Substitutions in a minibinder against a DUF6461 domain-containing protein

The target, a DUF6461 domain-containing protein from Agromyces: MSGPRVNVHALLEAFGPEAGALPDCYAEGSAASDWPLLVDAFRQTGWVVRWNSDGSPVLAETAASRLADGDSIRVHPTSSVQVNFFDWGEVAFDFDLRELTDQSAADAVCDVITLVGTALGRDVRAFGEGDTNNAALCFSVTDQRIGLRPSTAG

The starting minibinder, 71 residues long: NERIIVPKEKFDDLLRRILEDVGKRGKILKAVLSEYSSGNPDYGEGVLLFIIAVDDNGEEKVLRYKIRVFH

Structure prediction before any mutation:
């Protein structure tokens, strides 16, 4: 457990009252060449990481091409929390606010965001549904920390 | 790339409309639909639709749709 904790209630409040939203997260400026780095980082965690289409293990060397063909990667940092990764022209993923029922679940999502940011050396920004301009939750590579409502000077 | 939120009963019509619109403007080489459920089935699922097409200029394009389907 590294980095500052984001309180689960503050996190849910930052995304707003609309239950059922799947916040969209992006590793800023990432590209297809980043997928092997990210998959290698996943392997060091012991998290369950599988292809959505067939449940098979994800291999670093084939990840970019399979994602470019429309598959997605399911990551379980815990058994109760899933995070799904897909190719959006950059590394993108979402999580389910409804799974954040306690602090442990919120910590798990923040751990994924932090891993992505540290493994790729990039800011990671999470946007709530309907909010395309302001990220509610961000990992800053400069500060090496995750936090709510960073600068909007983007 | 587009994000769309649609009720479950309208999903098939949305897919048909997307494919028809893309096909009017070019030639679809491949369309891949990939689904993943949320951890709570009452709140719907995420759907990825990737279309590889050749536009009227002969250029290959990847069109990406992320669709949240709700009940």
């Amino acid at each position: 457990m590294s980095g500052p904790r984001v309180n689960v209630h503050a996190l849910l409040e930052a995304f707003g009252p609309e239950a059922g939203a799947l916040p969209d997260c992006y590793a800023e400026g990432s590209a297809a060449s980043d997928w092997p780095l990210l998959v290698d980082a996943f392997r060091q965690t012991g998290w369950v990481v599988r292809w959505n289409s067939d449940g098979s293990p994800v291999l670093a060397e084939t990840a970019a091409s399979r994602l470019a063909d429309g598959d997605s990667i399911r990551v379980h940092p815990t058994s109760s929390v899933q995070v799904n990764f897909f190719d959006w022209g950059e590394v993108a993923f979402d999580f389910d606010l409804r799974e954040l029922t306690d602090q442990s679940a919120a910590d798990a999502v923040c751990d994924v965001i932090t891993l992505v940011g540290t493994a790729l050396g990039r800011d990671v920004r999470a946007f709530g549904e309907g909010d395309t301009n302001n990220a509610a939750l961000c990992f800053s590579v400069t500060d090496q920390r995750i936090g709510l409502r960073p600068s909007t000077a983007g | 790339n587009e994000r769309i939120i649609v009720p479950k009963e309208k999903f098939d019509d949305l897919l048909r409309r997307i494919l028809e619109d893309v096909g009017k403007r070019g030639k679809i080489l491949k369309a891949v639909l990939s689904e993943y459920s949320s951890g709570n089935p009452d709140y719907g699922e995420g759907v990825l639709l990737f279309i590889i097409a050749v536009d009227d200029n002969g250029e290959e394009k990847v069109l990406r749709y992320k669709i949240r389907v709700f009940h």

The site is a patch of target strands, loops and short helical stretches, where the acidic Asp24, Asp69, Asp87, Asp94 and Glu129 accompany the aromatic Tyr26, Phe86 and Trp88. The binder meets it with four strands and nearby loops. All structures and changes in binding described here are computed predictions, unconfirmed by measurement. Each mutant alters the binder and is compared with the parent sequence, the best design up to that point.

1. With glycine in place of Arg64, the mutant is, all told, predicted to bind far more weakly. From the binder's fourth strand, the arginine forms a salt bridge with target Asp87, hydrogen-bonds to that residue's backbone and rests against target Trp88. The mutant cannot be placed reliably on the target. Glycine has no side chain to make these contacts and may also loosen the strand.

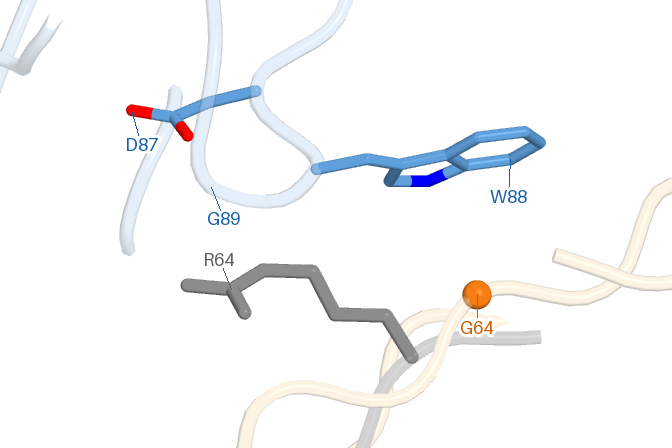
Glycine in place of Arg64, with the old side chain in gray, the new residue in orange and target Asp87, Trp88 and Gly89 in blue. The close-ups each come from a single predicted structure, whose polar contacts are dashed; the description keeps to bonds found in a majority of the models.

2. If the binder acquires proline in place of Arg3, the complex is expected to be far less stable. This first-strand arginine lies against target Asp24, Tyr26 and Trp88, pairing with the aspartate and hydrogen-bonding to the tyrosine. No dependable binding arrangement emerges with proline. The lost contacts need not be the cause, since proline also lacks a backbone NH and can distort a strand.

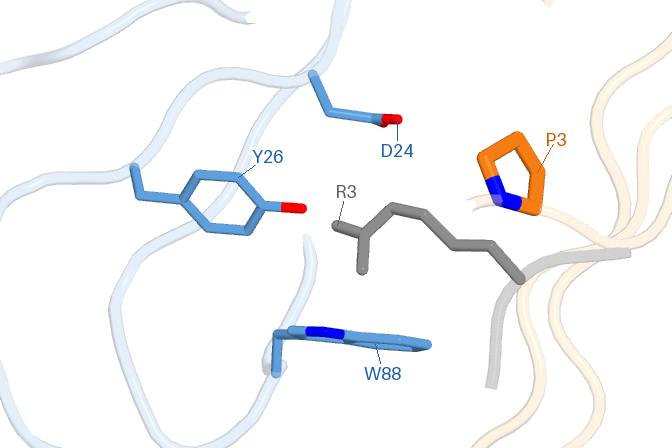
Proline in place of Arg3, overlaid on the parent's pose, with target Asp24, Tyr26 and Trp88.

3. Histidine in place of Asp42 is classed as neutral for predicted affinity. Neither residue makes a lasting contact with the target from this loop position. The backbone hydrogen bond from binder Gly39 to target Glu99 disappears at no evident cost, and the parent sequence stands.

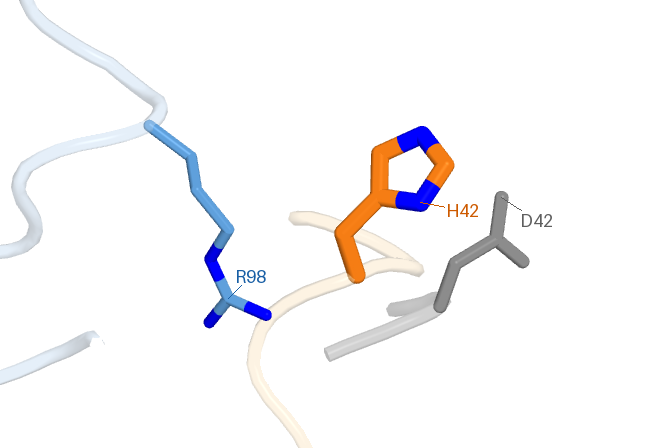
Histidine in place of Asp42, with target Arg98.

4. As a variant of the parent sequence, the mutant with valine in place of Gly46 is a far stronger predicted binder. The third-strand glycine only grazes target Leu22, and valine only grazes target Leu22 and Asp94. Elsewhere, binder Tyr36 gains packing against target Asn52 and Ser72, while binder Lys66 stops packing against target Asp94 but keeps the salt bridge. Valine's own contacts hardly explain so large a gain. Its branched side chain favors strands, so it may steady the sheet and help seat its neighbors. Val46 is carried forward.

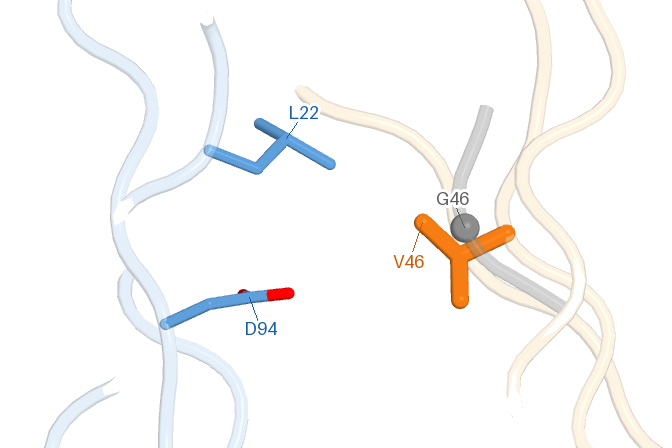
Valine in place of Gly46, with target Leu22 and Asp94.

5. With glycine in place of Ser34, the modelled interaction is strengthened. The second-strand serine hydrogen-bonds to the backbone of target Gly70, which the new glycine merely brushes. Binder Arg64 also loses its hydrogen bond to the backbone of target Asp87, though their salt bridge survives. These losses do not explain an improvement; perhaps removing the side chain lets the strand sit more comfortably against the target loop. Gly34 joins Val46 in the parent sequence.

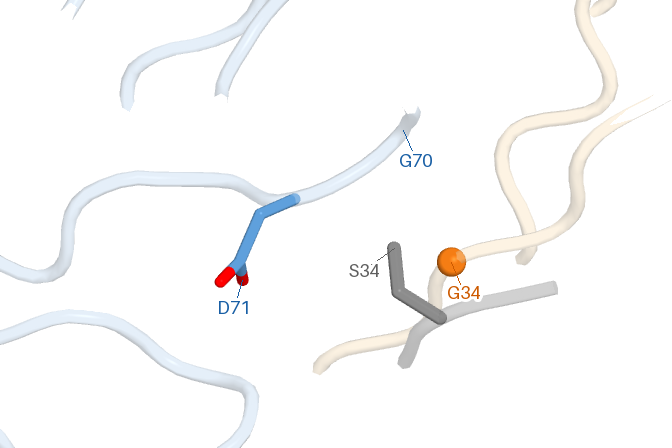
Glycine in place of Ser34, with target Gly70 and Asp71.

6. Serine in place of Asn1 leaves the design about as good a predicted binder. Both residues lean on target Trp88, but only asparagine hydrogen-bonds to its backbone. A bond at the end of a chain, where motion and competition from water are common, may be worth little. Asn1 stays.

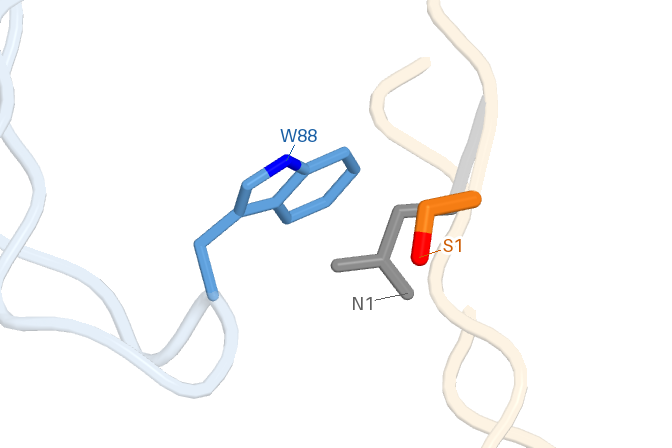
Serine in place of Asn1, with target Trp88.

7. With leucine in place of Gly39, the mutant is, on balance, predicted to bind no differently. The loop glycine just reaches target Gln82 and Glu99. Leucine packs against both and against target Ser80, and its backbone hydrogen-bonds to Glu99. Binder Ser38 also gains contact with target Asp96, while binder Phe50 loses contact with target Ala68. A fuller set of loop contacts brings no clear benefit, so Gly39 is retained.

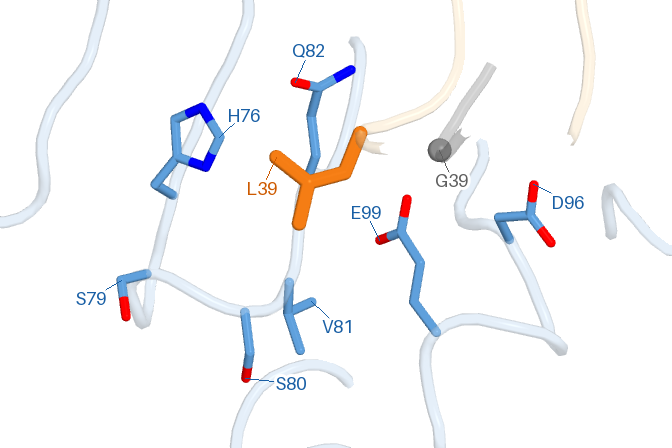
Leucine in place of Gly39, with target residues including Ser80, Gln82, Asp96 and Glu99.

8. Should the binder take threonine in place of Tyr36, the computed complex becomes much less stable. From the second strand, tyrosine spreads across target Asn52, Ser72, Asn84 and Asp94 and hydrogen-bonds to the aspartate. Threonine offers only a hydrogen bond to target Ser72, and the backbone of binder Ser37 loses its bond to target Gln82. A hydroxyl on a short side chain apparently cannot replace the ring's breadth and reach.

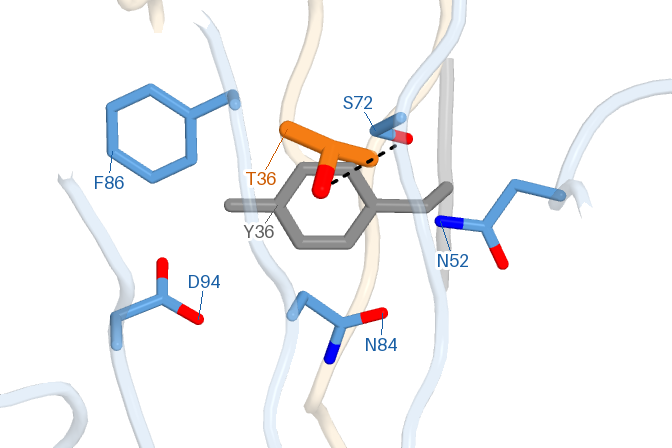
Threonine in place of Tyr36, with target Asn52, Ser72, Asn84, Phe86 and Asp94.

9. Glycine in place of Lys66 is classed as greatly reducing predicted affinity. This fourth-strand lysine suits the mixed chemistry of the site: its amine pairs with target Asp24 and Asp94, while its side chain lies against target Phe86 and Trp88. The mutant has no trustworthy placement on the target. Losing charge and packing together is a likely cause, though a more flexible strand could contribute.

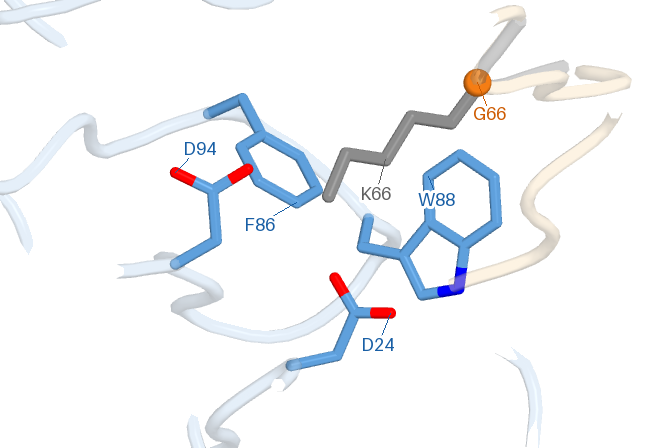
Glycine in place of Lys66, overlaid on the parent's pose, with target Asp24, Phe86, Trp88 and Asp94.

10. Relative to the parent sequence, the mutant with tryptophan in place of Phe50 is a weaker predicted binder. The third-strand phenylalanine sits against target Ala68, Gly70 and Asp87. Tryptophan keeps the Ala68 and Asp87 contacts, trades Gly70 for target Trp88 and hydrogen-bonds to the backbone of target Leu67. Despite that new bond, the larger ring may fit this surface less well.

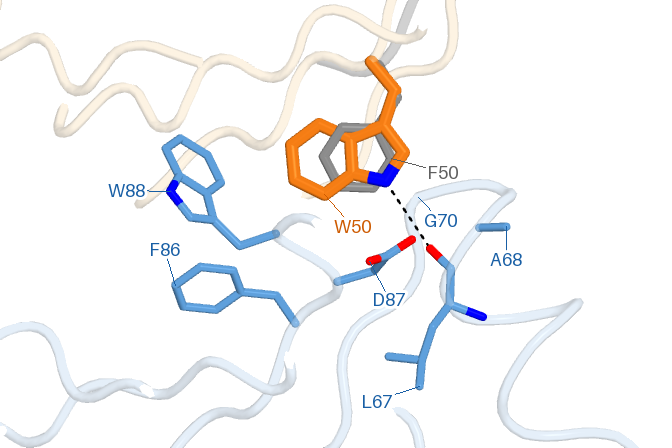
Tryptophan in place of Phe50, with target Leu67, Ala68, Gly70, Phe86, Asp87 and Trp88.

11. With leucine in place of Phe50, the modelled interaction is weakened. Leucine only skims target Ala68 and Asp87 and misses target Gly70. Binder Arg68 is no longer close to the like-charged target Arg98, but any relief is not enough. With both a larger and a smaller hydrophobic residue doing worse, phenylalanine's size and flat shape seem to matter.

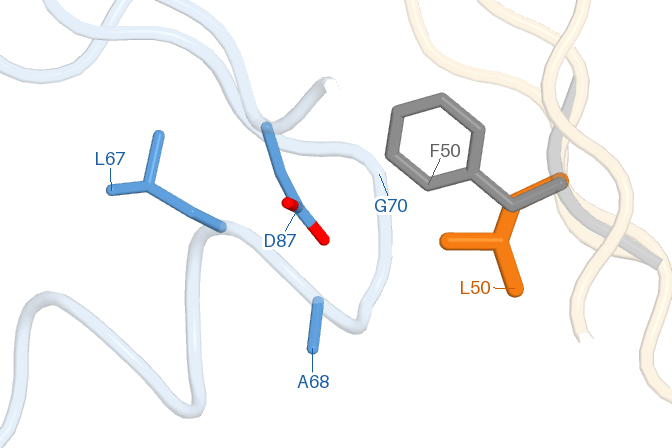
Leucine in place of Phe50, with target Leu67, Ala68, Gly70 and Asp87.

12. Lysine in place of Arg3 leaves the design an equally good binder by prediction. Lysine preserves the salt bridge to target Asp24, the hydrogen bond to target Tyr26 and the contact with target Trp88, giving up only the packing against Tyr26. One long, positive side chain appears to stand in for the other. The parent sequence keeps Arg3.

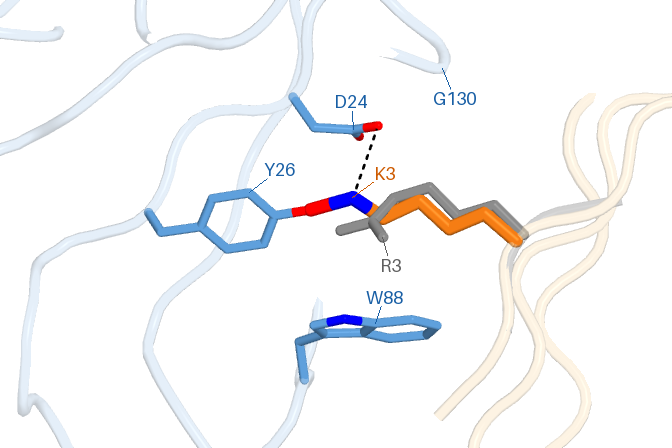
Lysine in place of Arg3, with target Asp24, Tyr26, Trp88 and Gly130.

13. With lysine in place of Ser38, the mutant is, overall, expected to bind much as before. The loop serine rests on target Leu22. Lysine instead lies along target Gln82 and Asp96, hydrogen-bonds to the Gln82 backbone and forms a salt bridge with target Glu99. The cost of ordering a flexible side chain and stripping water from its charge may cancel these gains. The substitution is not kept.

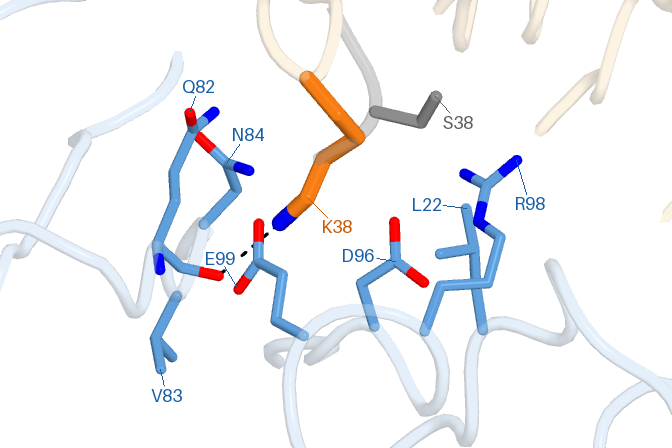
Lysine in place of Ser38, with target residues including Leu22, Gln82, Asp96 and Glu99.

14. If the binder acquires glutamine in place of Asn1, the complex is predicted to be about as stable as before. The longer amide reproduces both the packing against target Trp88 and the hydrogen bond to its backbone. As with serine, the terminus looks tolerant, and Asn1 remains.

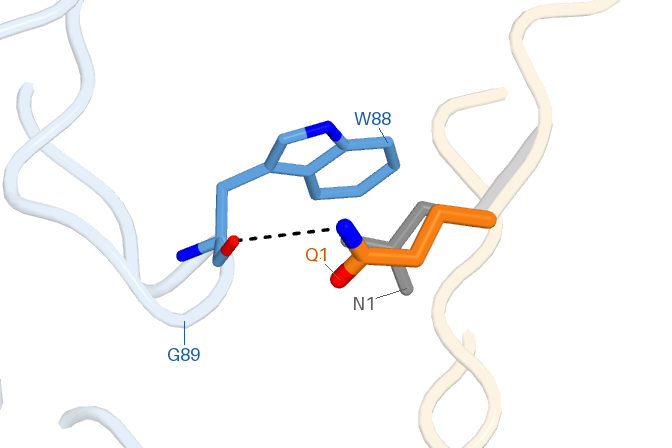
Glutamine in place of Asn1, with target Trp88 and Gly89.

15. Glutamine in place of Arg64 is classed as sharply reducing predicted affinity. In the parent sequence, the arginine contacts target Asp87 and Trp88 and forms a salt bridge with the aspartate. With glutamine, the binder's position on the target becomes uncertain. Glutamine is fairly long, polar and compatible with a strand, yet fares badly as glycine does, which suggests that arginine's charge or full reach is needed.

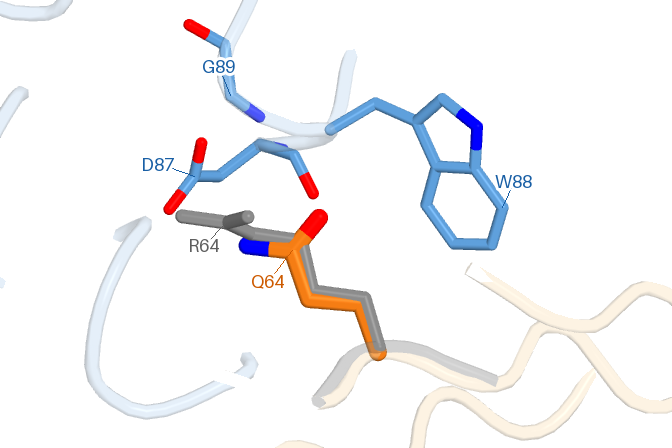
Glutamine in place of Arg64, overlaid on the parent's pose, with target Asp87, Trp88 and Gly89.

16. Compared with the parent sequence, the mutant with arginine in place of Ile5 is a similarly effective predicted binder. The first-strand isoleucine makes only glancing contact with target Glu129, whereas arginine forms a salt bridge to it. Binder Arg68 already pairs with that glutamate, so a further partner may add little. Ile5 stays.

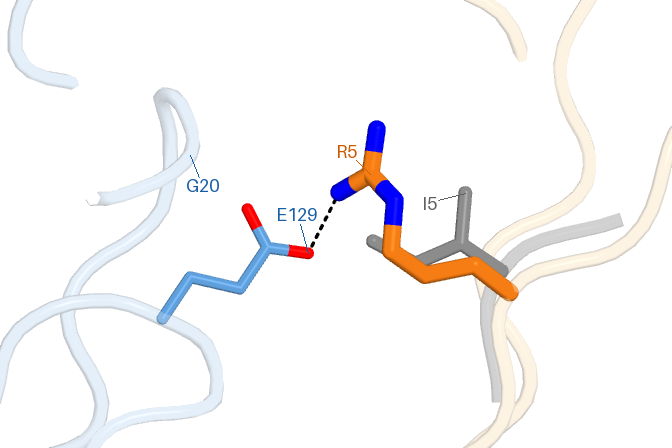
Arginine in place of Ile5, with target Gly20 and Glu129.

17. With serine in place of Arg3, the modelled strength of the interaction is preserved. Serine scarcely reaches target Asp24 and Trp88, and both the salt bridge and the hydrogen bond to target Tyr26 are gone. Binder Arg68 also ceases to sit near target Arg98, which might offset some of the loss. Arg3 is retained, but its contacts appear dispensable, so proline's effect here more likely comes from the backbone.

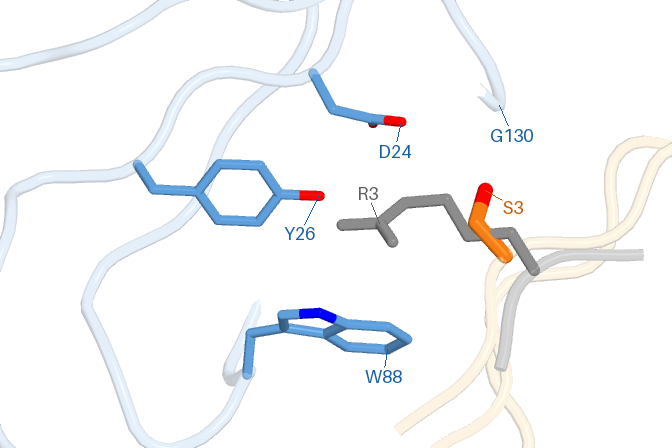
Serine in place of Arg3, with target Asp24, Tyr26, Trp88 and Gly130.

18. Proline in place of Ser38 leaves predicted binding about the same. Proline rests on target Leu22 just as serine does. This loop seems to accept a backbone restriction that position 3, in a strand, does not. The parent sequence is unchanged.

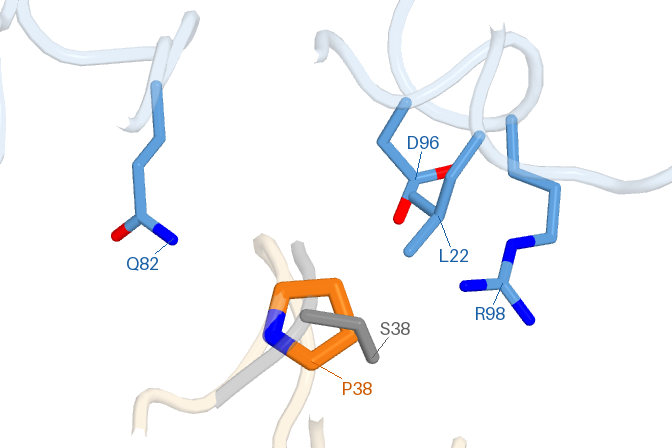
Proline in place of Ser38, with target Leu22, Gln82, Asp96 and Arg98.

The best design carries valine in place of Gly46 and glycine in place of Ser34. It is predicted to bind far better than the starting design, with a confidently modelled interface.

Its sequence is: NERIIVPKEKFDDLLRRILEDVGKRGKILKAVLGEYSSGNPDYGEVVLLFIIAVDDNGEEKVLRYKIRVFH

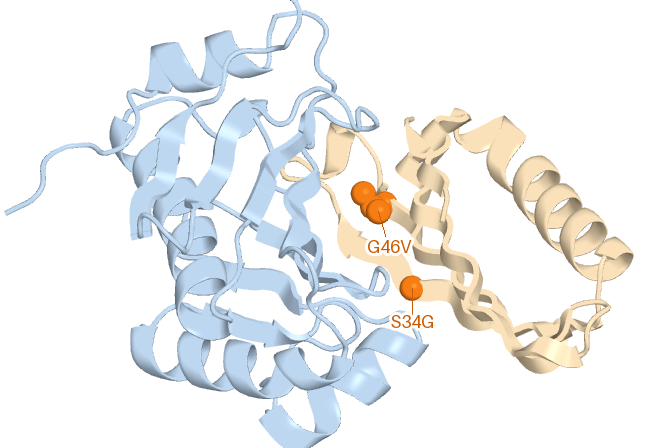
The whole final complex, with the target in pale blue, the binder in pale orange and the substituted binder positions 34 and 46 as orange spheres.

Against this target, the predictions favor long, positive side chains on the binder's fourth strand, where they can pair with acids while lying against aromatic rings. Arg64 serves target Asp87 and Trp88, and Lys66 serves target Asp24, Asp94, Phe86 and Trp88. They also favor well-fitted rings on the binder: tyrosine at 36, reaching target Asp94, and phenylalanine at 50, against target Ala68, Gly70 and Asp87. Valine at 46 and glycine at 34 are preferred despite little direct contact, possibly for how they seat the sheet.

The predictions argue against removing the positive side chains at binder positions 64 and 66, shrinking Tyr36, making Phe50 larger or smaller, or putting proline at position 3. Binder positions 1, 5, 38, 39 and 42 tolerate the substitutions tried, and position 3 accepts lysine or serine, but the extra contacts gained at 5, 38 and 39 bring no clear gain in predicted affinity.